A glutamate near the end of a helix, with an isoleucine beside it, marks this site on a rhodanese domain-containing protein from Pseudomonadota. The binder is a nanobody, numbered sequentially along its chain rather than by an antibody scheme. Every structure and outcome here comes from a structural model, so each is a plausible prediction that no experiment has checked.

Target: MYFKKLGHILFFMMMMCFSVVSNAETVWIDVRSAVEHSIDNIEGDARISHDDIVAGVSEIFPDKNTDIRLYCRSGNRAGKAILALKDAGYTNVSNAGGINDARRERGLN

Starting nanobody: QLQLVESGGGLVQAGGSMRLSCAASRNVFIPFMGWHRQAPGKQRELVAKISPRRTKYADSVKGRFTISRDNTKNTVYLQMNSLKVEDTAVYYCAARLYFDDPDYWGQGTQVTVSS

Folding the sequences together gives this model.
Amino acid sequence: MYFKKLGHILFFMMMMCFSVVSNAETVWIDVRSAVEHSIDNIEGDARISHDDIVAGVSEIFPDKNTDIRLYCRSGNRAGKAILALKDAGYTNVSNAGGINDARRERGLN
Amino acid sequence: QLQLVESGGGLVQAGGSMRLSCAASRNVFIPFMGWHRQAPGKQRELVAKISPRRTKYADSVKGRFTISRDNTKNTVYLQMNSLKVEDTAVYYCAARLYFDDPDYWGQGTQVTVSS
């Protein structure tokens, strides 16, 4: 009798589909200074200086699987911040270069 | 440039309940929100704060007050149960957009608990 086995297969497939649909949206973090941010910024993005990145990210984005893209002026500070975040257990962090690169990637002005 | 508007204050009998609301003027992500209070002649004190990681309460309100938020409206709430006369104060909403920035403050709402 296949009804019981078919119900288990449908249940597993529904759970797998539900899990796949539950993707987290990418978060964008400006790792420049407060002064740099006050002059020019992307509204709605988080700002956490690269020196505070582990403390700030752990408070605002505690899920260590969060998809995080970091940017700064040219990419150097973002690269340092990525190393610190990976050491703190963040597995899905990447460098978006400078703020203008991040704008271009997102279709922003 | 962030404005915070508190509502829900007023007069309540001891043992009663009240819910405060605070709405932010901008539709942006606000990671840090909270409530402080100031009784006459006293300094402003933390009541409760909320971040994506955790909530924190003053010892005097633990178990009686609950902070919560609705991110779709950028609104923070304070549910106050088992109110005491000593909870009488002006309650202020606070918010912070960035990890190391100073707080933005609302104008406050009066809560008066009568015996």
């Amino acid at each position: 009798m296949y009804f019981k086995k078919l119900g288990h297969i449908l249940f597993f497939m529904m759970m797998m589909c539900f899990s796949v649909v539950s993707n987290a949206e990418t978060v964008w973090i400006d790792v420049r200074s407060a002064v740099e941010h006050s002059i020019d910024n992307i509204e709605g993005d988080a700002r956490i200086s690269h020196d505070d990145i582990v403390a700030g990210v752990s408070e605002i984005f505690p899920d260590k699987n969060t998809d995080i893209r970091l940017y700064c002026r040219s990419g150097n500070r973002a690269g340092k911040a990525i190393l610190a975040l990976k050491d703190a257990g963040y597995t899905n962090v990447s460098n978006a270069g400078g703020i203008n690169d991040a704008r271009r990637e997102r279709g922003l002005n | 440039q962030l404005q915070l508007v508190e509502s829900g204050g007023g007069l309540v009998q001891a043992g009663g309940s009240m819910r405060l609301s605070c709405a932010a003027s901008r539709n942006v992500f606000i990671p840090f929100m909270g409530w402080h209070r100031q009784a006459p002649g006293k300094q402003r004190e933390l009541v409760a704060k909320i971040s994506p990681r955790r909530t924190k309460y003053a010892d005097s309100v633990k178990g009686r007050f609950t902070i919560s938020r609705d991110n779709t409206k950028n609104t923070v709430y304070l549910q106050m149960n088992s109110l005491k006369v000593e909870d009488t104060a002006v309650y202020y909403c606070a918010a912070r957009l960035y990890f190391d920035d100073p707080d933005y403050w609302g104008q406050g709402t009066q809560v008066t608990v009568s015996s």

That glutamate, the target's Glu59, meets Ser51, Arg53 and Arg54 of the binder's CDR2. Its neighbour Ile60 is covered by the binder's Phe29, Pro31 and Phe32 in CDR1 and Pro52 in CDR2. CDR3 lies against the target's His37, Arg47, Asp52, Ala55 and Gly56. Each round mutates the template, meaning the best nanobody so far, and is judged against it.

Round 1 puts threonine in place of Arg54, and the variant is predicted to bind worse. Arginine forms a salt bridge with the target's Glu59, which a short, neutral side chain cannot supply. The model finds no reliable placement for the variant.

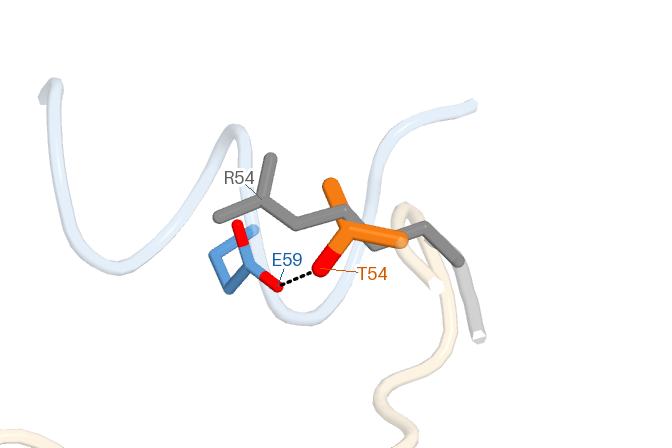
Threonine (orange) in place of Arg54 (gray), with the target's Glu59 in blue. Only one of the repeated predictions is pictured each time, with dashes for its possible hydrogen bonds; only those that persist from model to model count as bonds in the text.

Lysine in place of Phe32, in round 2, is predicted to be severely damaging. The phenyl ring rests against the target's Glu59 and Ile60, and with lysine the binding geometry becomes uncertain. A positive charge near the glutamate apparently cannot replace that nonpolar surface.

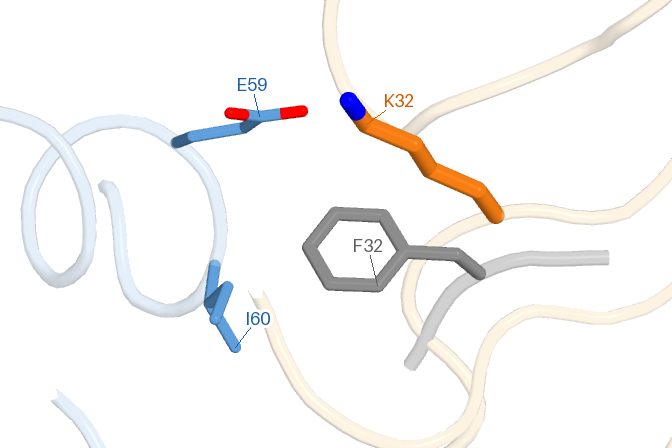
Lysine in place of Phe32, with the target's Glu59 and Ile60.

In round 3, alanine in place of Arg53 outperforms the template in silico and is carried forward. Alanine keeps both the backbone-to-backbone hydrogen bond to the target's Glu59 and the contact with Glu59 and Pro62, while the binder's Arg54 now also lies against the glutamate. The long side chain seems unnecessary and may hinder its neighbour.

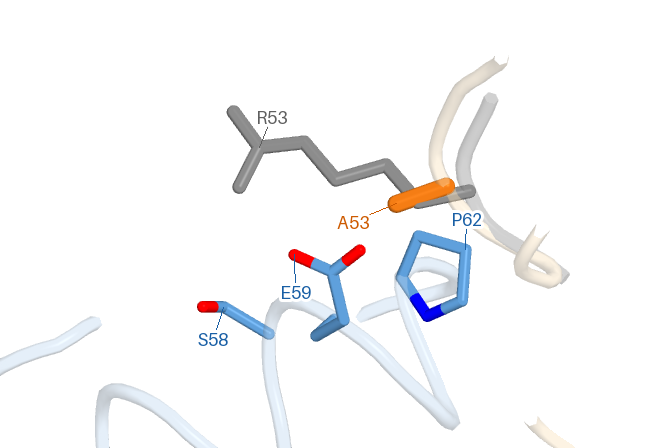
Alanine in place of Arg53, with the target's Ser58, Glu59 and Pro62.

Round 4 brings arginine in place of Leu97 in CDR3, which is predicted to be advantageous. Leucine has no lasting contact with the target, whereas arginine reaches the target's Glu43. The resulting salt bridge probably explains the gain, and Arg97 joins the template.

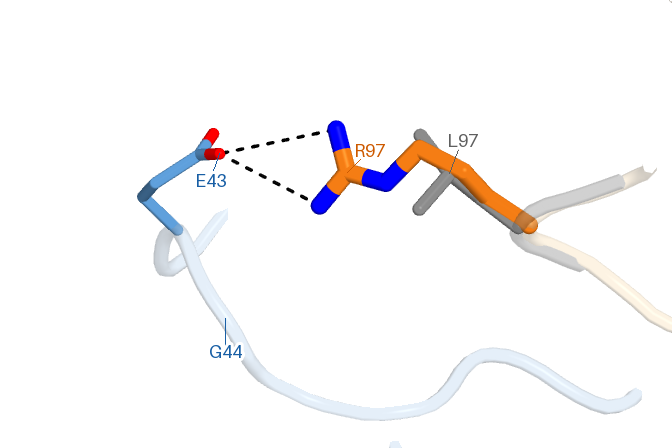
Arginine in place of Leu97, with the target's Glu43 and Gly44.

Lysine in place of Arg26 in CDR1 is predicted to be tolerated in round 5, with no clear change. Arginine's salt bridge to the target's Glu43 disappears, and lysine finds no steady partner. The loss may be cheap because the binder's Arg97 also pairs with that glutamate. The template keeps Arg26.

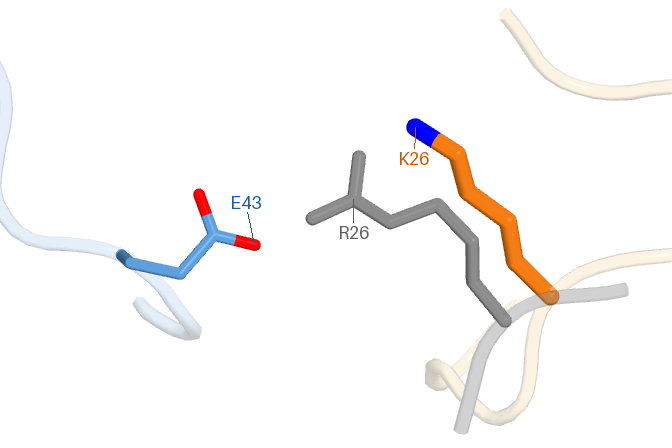
Lysine in place of Arg26, with the target's Glu43.

With arginine in place of Ser51, round 6 underperforms badly in silico. Serine sits against the target's Glu59 and hydrogen-bonds to it, but the arginine variant cannot be placed with confidence. Although the charge is complementary, there is probably too little room for it.

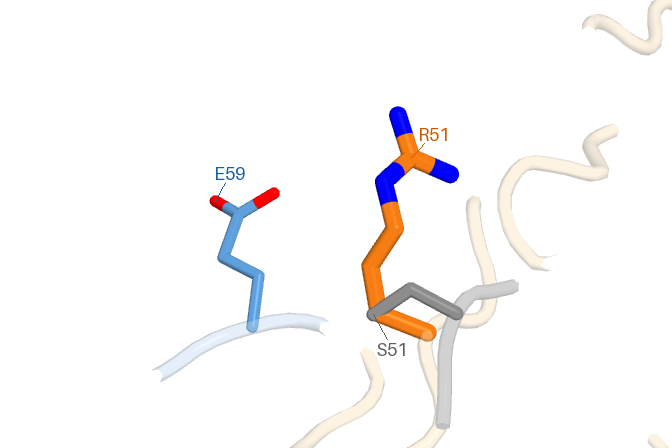
Arginine in place of Ser51, with the target's Glu59.

Round 7, isoleucine in place of Arg54, is predicted to bind worse. Isoleucine still touches the target's Glu59 but forms no salt bridge. Together with the threonine result, this suggests that the charge matters here beyond simple contact.

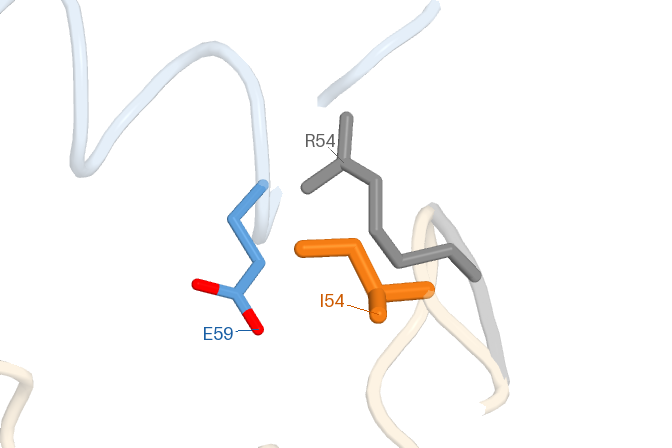
Isoleucine in place of Arg54, with the target's Glu59.

Methionine in place of the binder's Pro52 is predicted to be highly damaging in round 8. Like proline, it touches the target's Ile60, and both its backbone and the binder's Ser51 gain hydrogen bonds to the backbone of Glu59. These contacts do not explain the drop, though proline's rigid ring may be needed to shape CDR2.

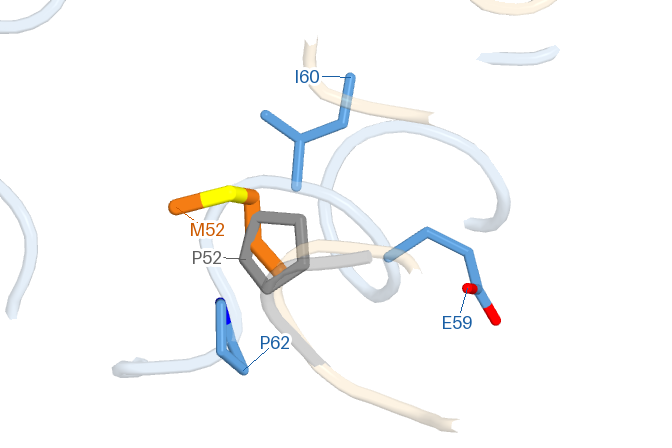
Methionine in place of Pro52, with the target's Glu59, Ile60 and Pro62.

Round 9 combines isoleucine in place of Phe32 with threonine in place of Pro52, and the pair is predicted to bind far worse. Both original residues help cover the target's Ile60, and without them the model settles on no dependable arrangement. The smaller, branched replacements may fit poorly, but neither can be blamed alone.

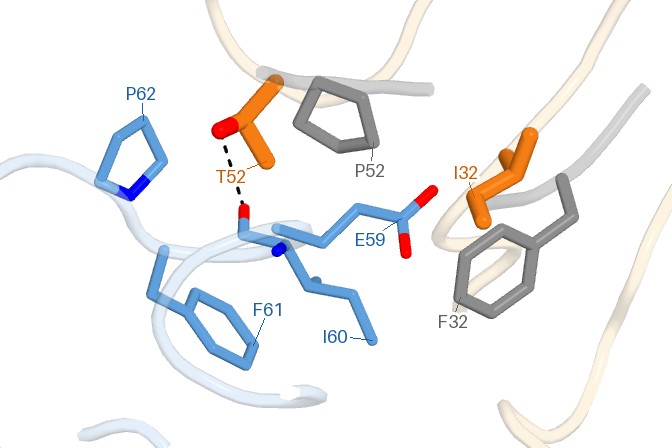
Isoleucine in place of Phe32 and threonine in place of Pro52, with the target's Glu59 through Pro62.

In round 10, tyrosine in place of Arg54 underperforms by a wide margin in silico. Tyrosine stays against the target's Glu59 and trades the salt bridge for a hydrogen bond. A neutral donor appears to be a poor substitute for a cation, although the contacts leave the size of the penalty unexplained.

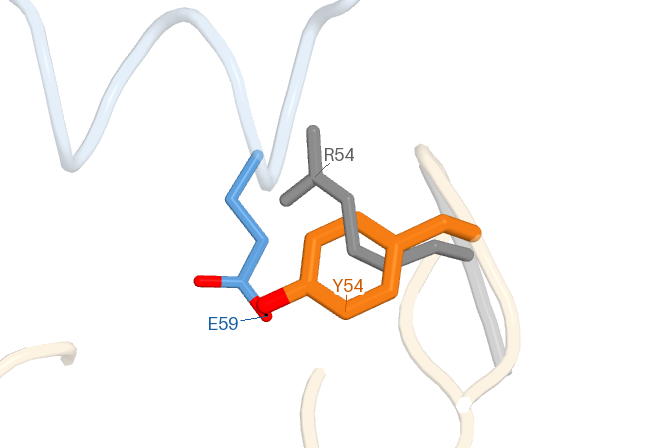
Tyrosine in place of Arg54, with the target's Glu59.

Round 11 puts lysine in place of Asp100 in CDR3, and the result is predicted to bind better. In the template, aspartate pairs with the target's Arg47 but also sits near the like charge of the target's Asp52. Lysine gives up Arg47 to lie against Asp52 in a salt bridge, plausibly turning repulsion into attraction. This variant becomes the template.

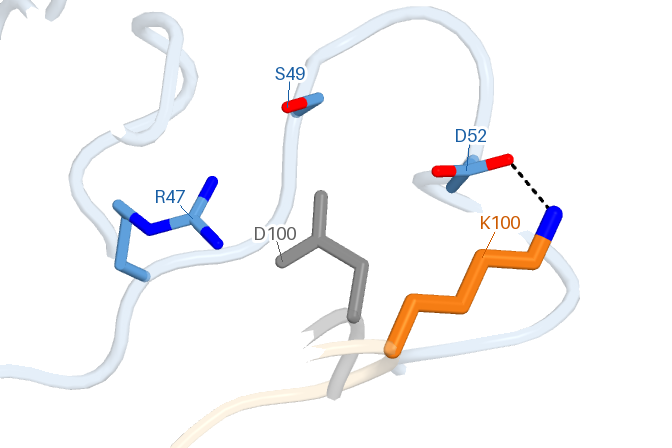
Lysine in place of Asp100, with the target's Arg47, Ser49 and Asp52.

Glutamate in place of Phe32, in round 12, is predicted to be damaging. The ring's contact with the target's Glu59 and Ile60 gives way to a negative charge beside Glu59, a likely source of repulsion. The binder's Pro52 and Phe99 newly reach the target's Pro62 and Ile60 respectively, evidently without making up the loss.

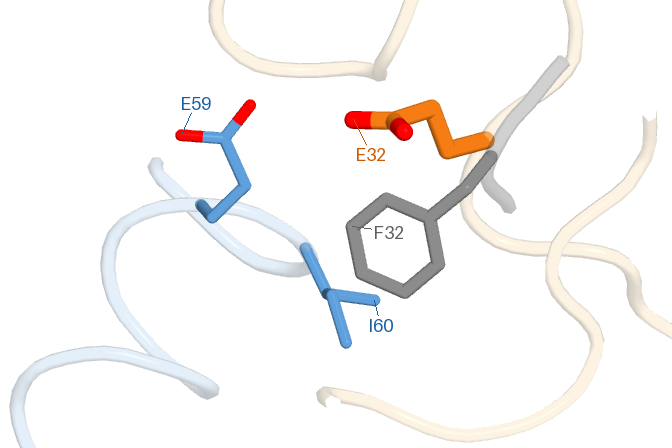
Glutamate in place of Phe32, with the target's Glu59 and Ile60.

With phenylalanine in place of Ala53, round 13 is predicted to bind much worse. Alanine fits against the target's Glu59 and Pro62, where the two backbones are close enough to hydrogen-bond. The variant has no trustworthy modelled position, perhaps because a bulky ring prevents that approach.

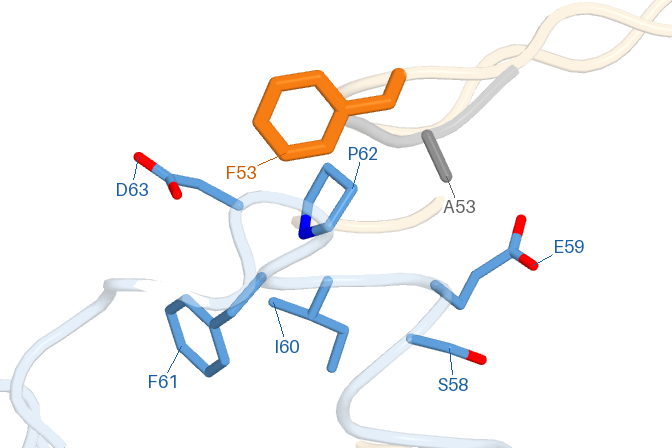
Phenylalanine in place of Ala53, overlaid on the template's pose, with the target's Ser58 through Asp63.

Histidine in place of Phe32 greatly underperforms in silico in round 14. Its ring still meets the target's Glu59 and Ile60, but the nanobody shifts and its Arg54 no longer lies flush against Glu59. A smaller, more polar ring seems unable to seat the binder as phenylalanine does.

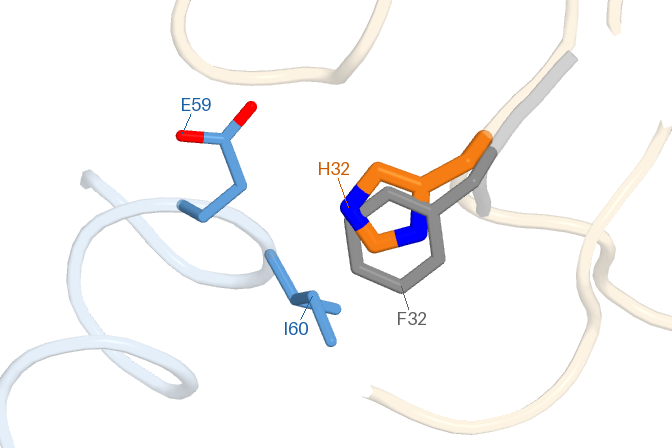
Histidine in place of Phe32, with the target's Glu59 and Ile60.

Round 15 puts phenylalanine in place of both Ser51 and Ala53, a change predicted to be very damaging. The small originals each hydrogen-bond to the target's Glu59, and the double mutant's placement is unresolved. Crowding is the likely cause, but Phe53 is already very costly alone, so the share of Phe51 is unknown.

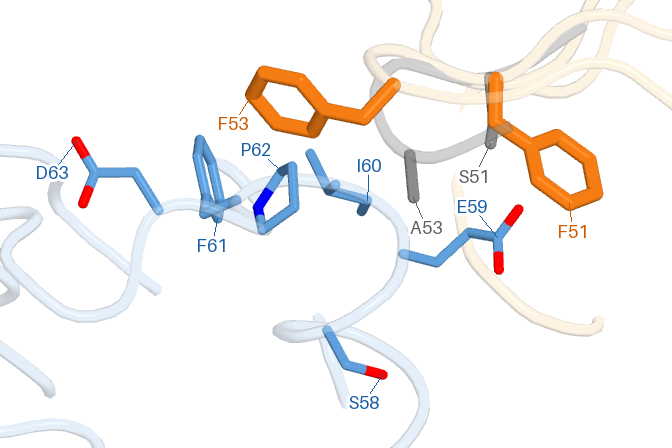
Phenylalanine in place of Ser51 and Ala53, overlaid on the template's pose, with the target's Ser58 through Asp63.

In round 16, valine in place of Lys100 together with glycine in place of Asp101 outperforms the template in silico, and both are kept. Lysine's salt bridge to the target's Asp52 and aspartate's to the target's Arg47 vanish. Valine instead makes a backbone hydrogen bond with Arg47, while glycine has no steady contact.

Nearby, the binder's Tyr98 switches from resting on the target's His37 to hydrogen-bonding with it. The binder's Arg97 loses its bridge to the target's Glu43, and Phe99 leaves the target's Ile48. So many losses make the gain hard to explain from contacts. CDR3 may adopt a more comfortable shape, but neither mutation can take the credit alone.

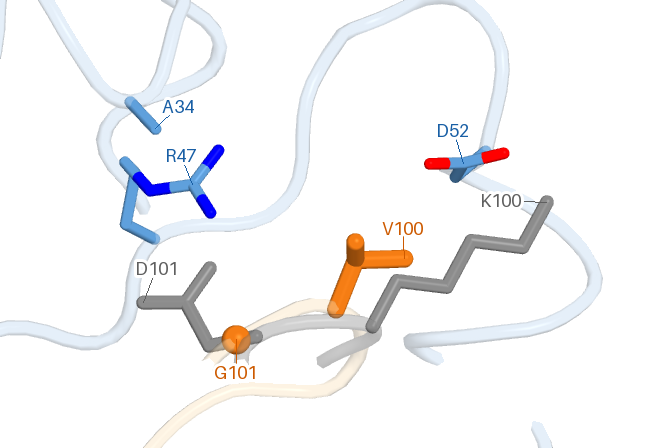
Valine in place of Lys100 and glycine in place of Asp101, with the target's Ala34, Arg47 and Asp52.

Round 17 puts arginine in place of Ala53, and the variant is predicted to bind far worse. The backbone hydrogen bond and contact with the target's Glu59 persist, and a salt bridge to it appears, but contact with the target's Pro62 is lost. Those changes hardly account for so large a drop, though rounds 3 and 13 also point to a preference for a small residue here.

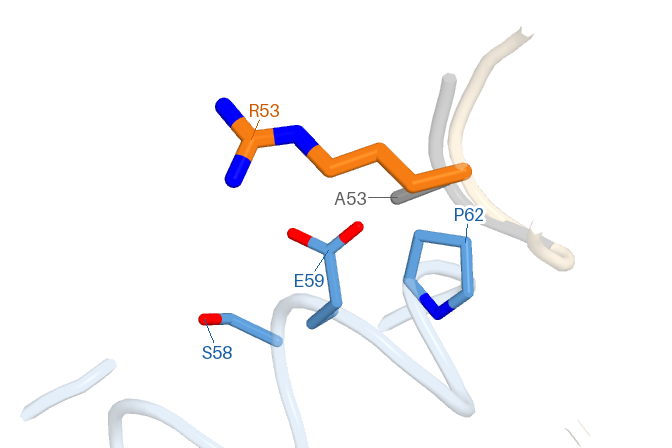
Arginine in place of Ala53, with the target's Ser58, Glu59 and Pro62.

The best design overall is the template from round 16. It carries Ala53, Arg97, Val100 and Gly101 and is predicted to bind far better than the start, with a confidently modelled interface.

Final nanobody: QLQLVESGGGLVQAGGSMRLSCAASRNVFIPFMGWHRQAPGKQRELVAKISPARTKYADSVKGRFTISRDNTKNTVYLQMNSLKVEDTAVYYCAARRYFVGPDYWGQGTQVTVSS

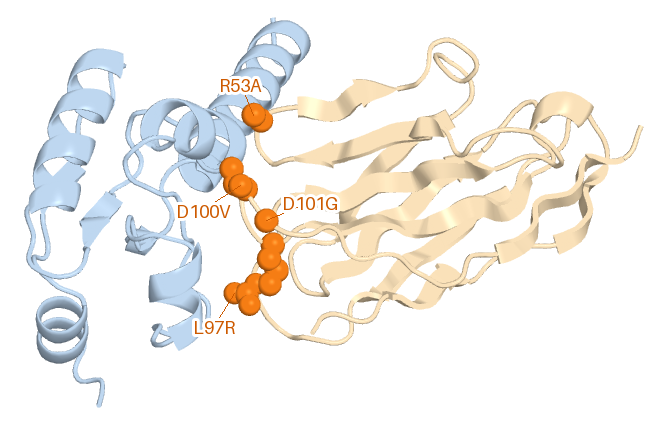
The whole final complex, with the target in pale blue, the binder in pale orange and the side chains that differ from the start as orange spheres.

The predictions favor a binder built around the target's Glu59 and Ile60. For the glutamate, that means a small hydrogen-bonding serine at binder position 51, a small residue at 53 that lets the backbones meet, and a positively charged arginine at 54. For the isoleucine, it means nonpolar cover from Phe32 and a rigid Pro52, alongside Phe29 and Pro31, which remain untested.

CDR3 offers more room for change. Its Tyr98 and Phe99, also untested, provide aromatic contact, the former with the target's His37 and Arg47 and the latter with Asp52, Ala55 and Gly56. Arginine is favored over leucine at binder position 97, although its salt bridge is absent from the final model, and position 26 tolerates lysine. At 100, lysine is preferred to aspartate, and valine paired with Gly101 does better still.

The predictions argue against bulk at binder positions 51 and 53, neutral replacements for Arg54, polar or charged replacements for Phe32, loss of Pro52, and acidic side chains beside the target's Glu59 or Asp52. An added salt bridge or hydrogen bond appears to help only when the residue making it also fits the loop.